# Side-chain replacements at a nanobody interface

The target was a nucleotidyltransferase domain-containing protein from Bacillota.

Target sequence: MISDSEMEKYIEGWRRRADQARRRMEEQAREAFAAAKRLAGMLAAEPGVRRVWLYGSLAGYFKGYRRFEEDSDIDLAVEGLPPKDYFPVLARLNRELERNVDLIDLDACPAALKEAVQERGILLYERPELAADPCQRTAGPG

Starting nanobody, numbered sequentially rather than by an antibody scheme: QVQLVESGGGLVQAGGSLRLSCAASGSIFRFSARGWYRQAPGKQRELVAAISGNGITDYADSVKGRFTLSRDNAKNTVYLQMNSLKPEDTAVYYCNVLNYRGYWGQGTQVTVSS

Every structure and effect reported here was predicted by computer, not measured.

## The CDR1 and CDR3 contacts

The first round made the replacement F31R in CDR1, where the binder's Phe31 rested against target Pro110 and Leu113. The modelled interaction became weaker, and the starting design remained the incumbent, the best design so far. The variant could not be placed reliably on the target. A charged arginine was probably a poor substitute for an aromatic ring against these nonpolar side chains.

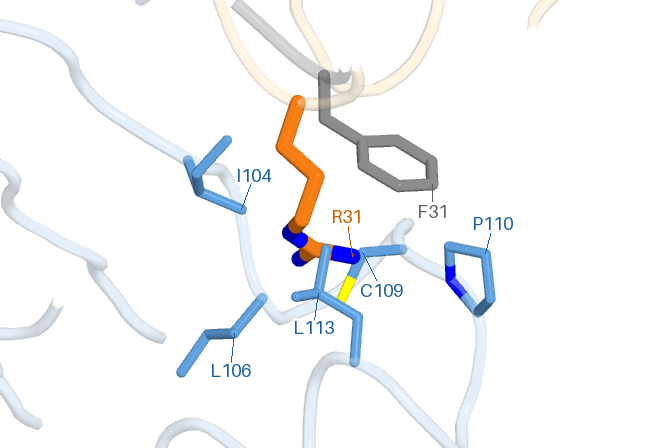
F31R laid onto the earlier pose near target Pro110 and Leu113, with the old side chain gray, the new one orange and target residues blue. Each close-up shows one of several predicted models, with close polar atoms joined by dashes; the text follows the consensus of the predictions, so the two can differ.

Round 2 introduced A33M further along CDR1, where the methyl group of Ala33 touched target Tyr86. The result was a far weaker modelled interaction. No dependable binding arrangement emerged, but the space beside this target helix may have been too shallow for methionine.

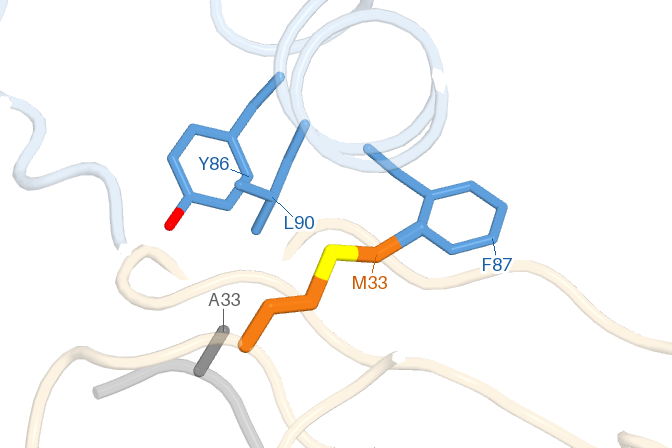
A33M with target Tyr86, Phe87 and Leu90.

In round 3, N99G removed a CDR3 side chain that lay against target Asn94. The predicted interaction weakened sharply, and the binder's position became uncertain. Glycine both deletes the amide and frees the backbone, so either lost packing or a looser loop could have been responsible.

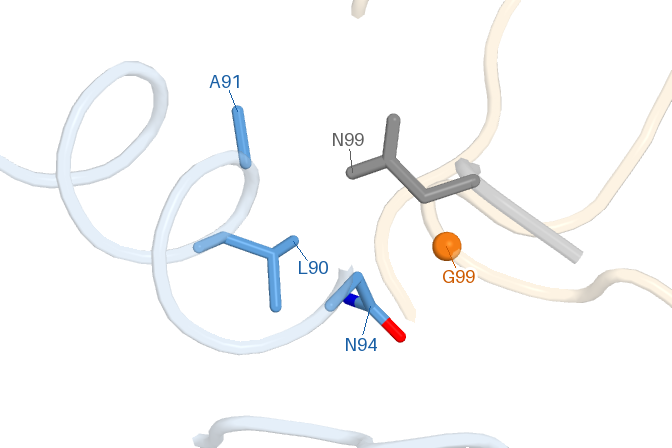
N99G beside target Leu90, Ala91 and Asn94.

Round 4 tested V97T at the base of CDR3, where Val97 had no consistent contact with the target. Modelled binding was weaker, with no well-defined complex. Direct contacts did not explain this, although a hydroxyl in place of a methyl group might have disturbed the support for the loop.

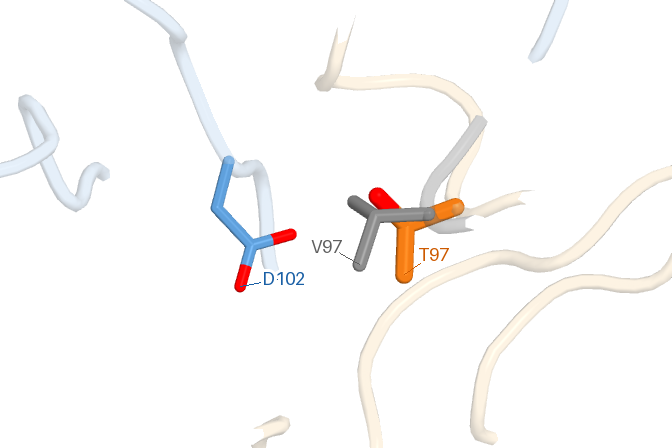
V97T with target Asp102.

Round 5 combined F31Y/Y100R. The binder's Phe31 had met target Pro110 and Leu113, while its Tyr100, in CDR3, had leaned on target Asn100. The pair strengthened the modelled interaction and was carried forward in a new incumbent. Tyr31 kept both partners and also reached target Cys109, and the binder's Arg100 stayed against Asn100. Unlike arginine, tyrosine preserved a ring at position 31, which plausibly suited the nonpolar patch, but the gain could not be assigned to either replacement alone.

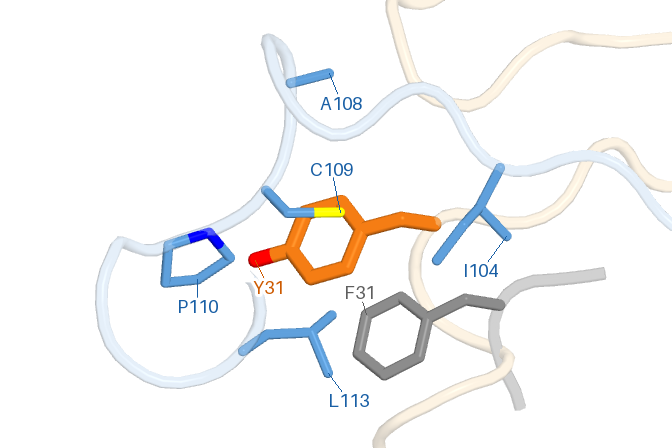
F31Y among target Cys109, Pro110 and Leu113.

## The target's aromatic residues

In round 6, A50H altered a CDR2 alanine that sat against target Phe87. The modelled interaction was weaker than the incumbent's. His50 still touched Phe87, but the binder's Asp58 no longer did, suggesting that the larger, more polar imidazole disrupted the fit around this ring.

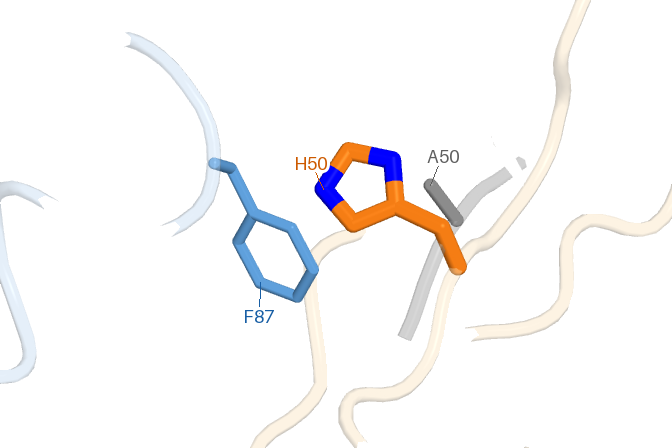
A50H next to target Phe87.

Round 7 made S52D, also in CDR2, where Ser52 contacted target Tyr86 and Phe87 in the incumbent. Predicted binding was essentially unchanged, and serine was retained. Asp52 touched the same rings, so a short acidic side chain seemed to be tolerated without adding anything useful.

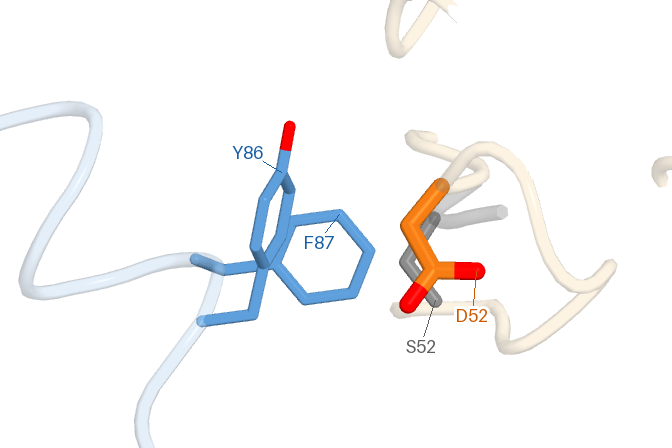
S52D beside target Tyr86 and Phe87.

Round 8 tested I28F at a CDR1 isoleucine with no lasting target contact. The modelled interaction stayed about as strong, and the incumbent stood. Phe28 did reach target Tyr55 and Leu113, but enlarging the hydrophobic contact here brought no evident benefit, perhaps because neighbouring CDR1 rings already covered part of that surface.

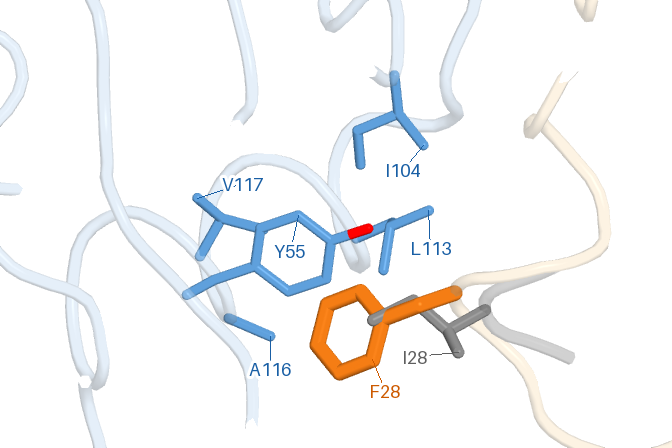
I28F with target Tyr55, Ile104 and Leu113.

## The target segment from Asn94 to Asp102

Round 9 paired S32G/R101Y. In the incumbent, Ser32 of CDR1 formed a hydrogen bond with target Asp102. Arg101 of CDR3 hydrogen-bonded to the backbone of target Leu97 and Glu98 and, through its own backbone, to target Asn100. Together the replacements weakened the modelled interaction. Gly32 had no stable partner, Tyr101 only grazed Asn100, and the binder's Arg100 lost its contact with that residue. The missing hydrogen bonds were a likely cause, though the two sites could not be separated.

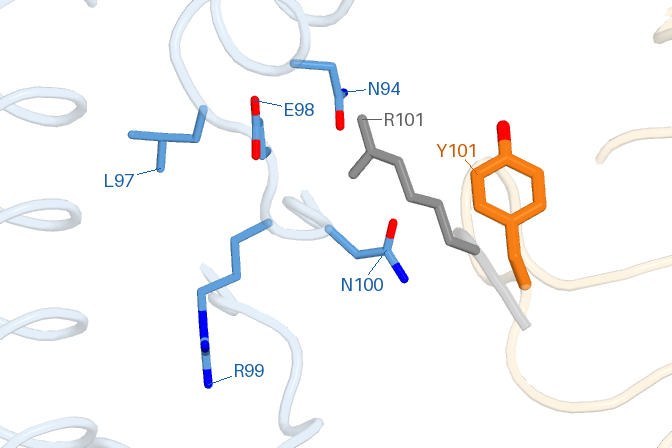
R101Y near target Leu97, Glu98 and Asn100.

In round 10, R101G alone removed the binder side chain that reached the backbone of target Leu97 and Glu98. A weaker predicted interaction followed. Gly101 held no persistent contact, consistent with a need for a long hydrogen-bond donor that could reach the target's backbone carbonyls.

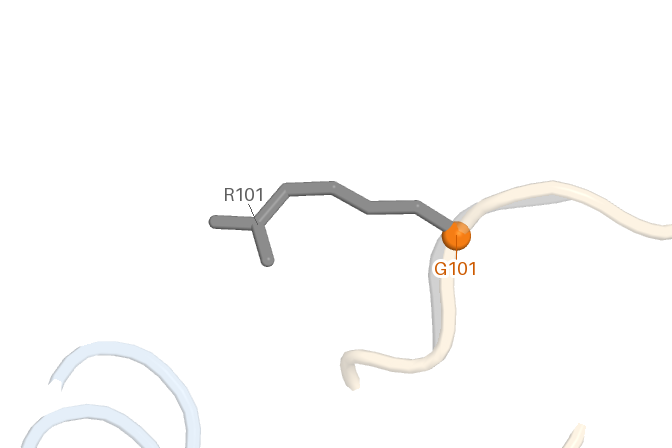
R101G with the old binder laid onto the new pose and no target residue close enough to draw.

Round 11 introduced S32P at the binder serine that bonded to target Asp102. The modelled interaction became much weaker, and no trustworthy placement was found. Proline lacks both the hydroxyl and the backbone amide hydrogen of serine, and its ring may also have forced CDR1 into an unsuitable shape beside the target strand.

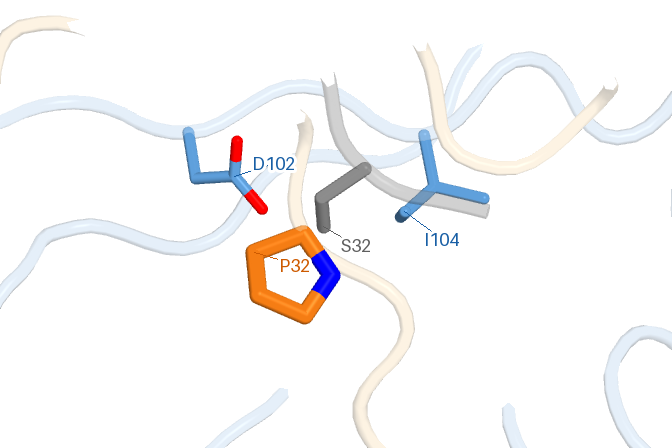
S32P with target Asp102 and Ile104.

Round 12 made R101K, exchanging the binder arginine that bonded to target Leu97, Glu98 and Asn100 for another basic residue. The modelled interaction grew stronger, and this variant became the incumbent. Lys101 hydrogen-bonded to both the backbone and the side chain of target Asn94, lay along Glu98 and Asn100, and kept the backbone bond to Asn100. Its compact ammonium group may have fitted the end of the target helix better than a broad guanidinium, while retaining the flexible reach that glycine and tyrosine lacked.

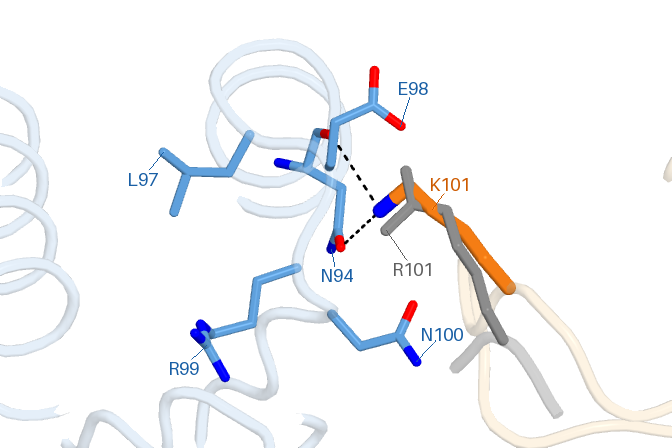
R101K among target Asn94, Glu98 and Asn100.

Round 13 combined L98N/K101G in CDR3. Leu98 had been seated against target Phe87 and Leu90, and Lys101 had engaged target Asn94, Glu98 and Asn100. Predicted binding fell far below the incumbent's. Asn98 left the hydrophobic pair, touching target Asp102 and bonding through its backbone to Asn94. Gly101 had no regular partner, and the binder's Asn99 lost its contact with Asn94. Removing a nonpolar contact and a polar anchor together probably cost more than the new contacts returned.

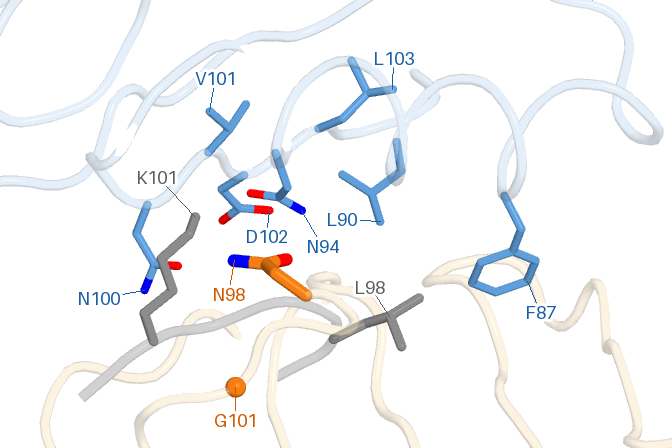
L98N/K101G with target Phe87, Leu90, Asn94, Asn100 and Asp102.

## The target strand at Asp102 and Asp105 and its surroundings

In round 14, N54G removed a CDR2 side chain that touched target Ala108. This gave a stronger modelled interaction, and the replacement joined the incumbent. The Gly54 backbone formed a hydrogen bond with target Asp105. Elsewhere, the binder's Ala33 gained a backbone bond to target Asp102, and its Phe29 met target Tyr55. In exchange, binder Ser52 lost contact with target Phe87, and Lys101 lost its bond to the Asn94 side chain and its packing against Asn100. Glycine's small size and backbone freedom may have let the binder settle closer to the target strand.

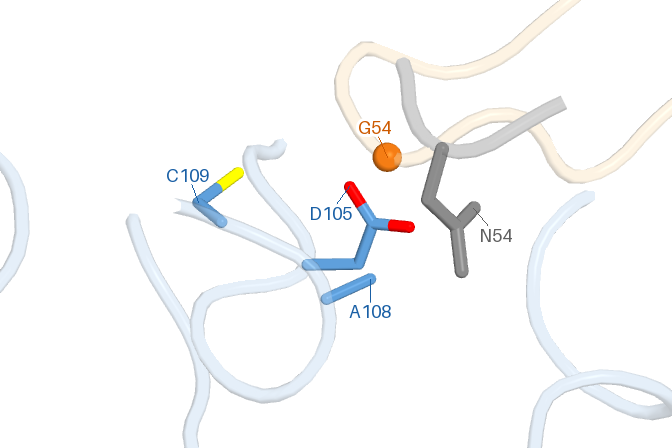
N54G beside target Asp105, Ala108 and Cys109.

Round 15 tested R30S at a CDR1 arginine that made no sustained contact with the target. There was no appreciable change in modelled strength, so arginine stayed. Ser30 likewise found no partner, and although the backbone bond from binder Ala33 to target Asp102 disappeared, the side chain at position 30 appeared to matter little.

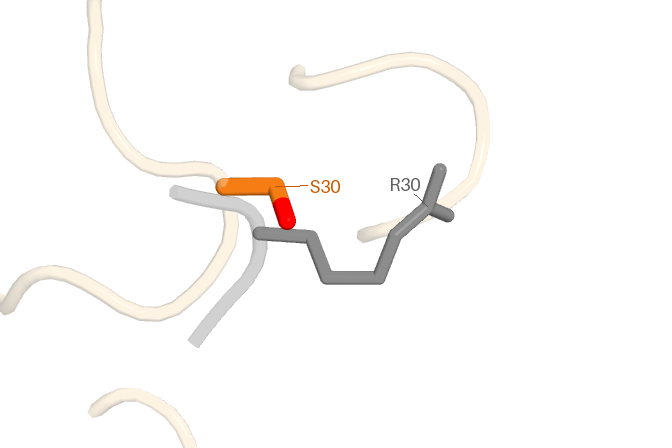
R30S, with no target residue near enough to be shown.

Round 16 made G54R/I56V in CDR2, where the Gly54 backbone bonded to target Asp105 and Ile56 nestled against target Pro83, Tyr86 and Phe87. The modelled interaction weakened greatly. This happened although Arg54 formed salt bridges with target Asp105 and Asp107 and touched Pro83 and Ala108, and binder residues 31, 52 and 98 gained packing. Val56 no longer reached Tyr86, while the binder's Phe29 lost target Tyr55 and its Ala33 lost the bond to Asp102. Arginine's bulk may have undone the seating that glycine allowed, or valine may have been too short; the pair did not distinguish these explanations.

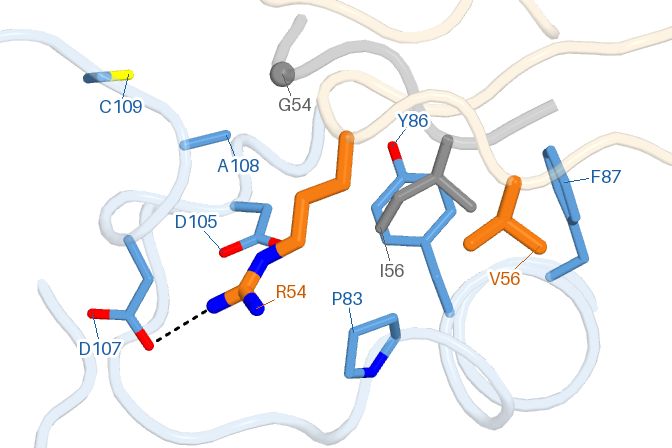
G54R/I56V with target Pro83, Tyr86, Phe87, Asp105 and Asp107.

Round 17 examined L98N alone, at the CDR3 leucine that contacted target Phe87 in the incumbent. The predicted interaction came out weaker. Asn98 instead touched and hydrogen-bonded to target Asp102, which also gained a bond from binder Ser32. However, the binder's Phe29 parted from target Tyr55, and its Asn99 from target Asn94. Extra polar bonds apparently could not replace leucine's nonpolar fit against the helix, which suggested that this replacement had also contributed to the loss in round 13.

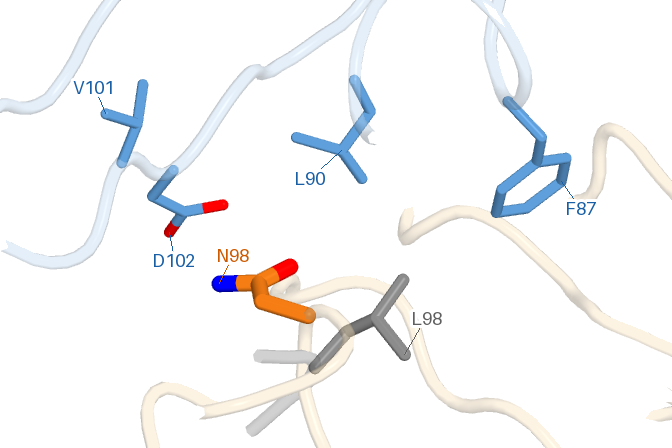
L98N with target Phe87, Leu90 and Asp102.

Round 18 combined S32R/R100Y. The binder's Ser32 by then only brushed target Asp102, and its Arg100 rested on target Asn100. The modelled interaction remained roughly level, and neither replacement was kept. Arg32 formed salt bridges with target Asp73 and Asp102, Tyr100 maintained the Asn100 contact, and CDR3 gained contacts with target Leu90, Ala91 and Asn94. Against this, binder Phe29 lost Tyr55 and Ala33 lost its backbone bond to Asp102, so gains and losses may have cancelled.

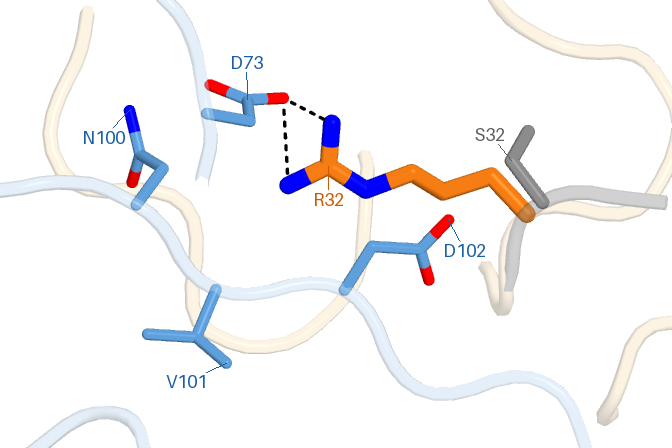
S32R near target Asp73 and Asp102.

## The interface as a whole

The best design overall was the incumbent from round 14, carrying F31Y/N54G/Y100R/R101K. Its modelled interaction was far stronger than that of the starting nanobody, and its interface was predicted with confidence.

Final sequence: QVQLVESGGGLVQAGGSLRLSCAASGSIFRYSARGWYRQAPGKQRELVAAISGGGITDYADSVKGRFTLSRDNAKNTVYLQMNSLKPEDTAVYYCNVLNRKGYWGQGTQVTVSS

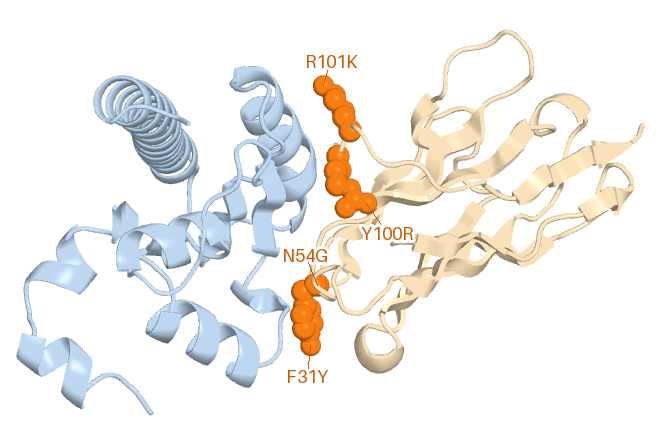
The final complex, with the target pale blue, the binder pale orange and the side chains that differ from the start as orange spheres.

The predictions favored a binder that covered two nonpolar patches. Aromatic Phe29 and Tyr31 in CDR1 met the surface formed by target Tyr55, Ile104, Pro110 and Leu113. The target helix bearing Pro83, Tyr86 and Phe87 was held by the binder's small Ala50 and Ser52, its aliphatic Ile56 and Leu98, and Asp58. Between the patches, small residues were favored at binder positions 33 and 54, whose backbones bonded to target Asp102 and Asp105.

In CDR3, the predictions favored keeping Val97 and keeping Asn99 against target Asn94. Lysine was the best residue tried at position 101, although its contacts did not feature in the final interface, while either arginine or tyrosine at position 100 could touch target Asn100.

The changes to avoid, on these predictions, were arginine at binder position 31, proline at 32, added bulk at 33 or 50, polar substitutes at 97 or 98, glycine at 99 or 101, and arginine at 54 together with valine at 56. Variants that gained salt bridges while giving up existing packing and backbone bonds showed no gain in predicted binding.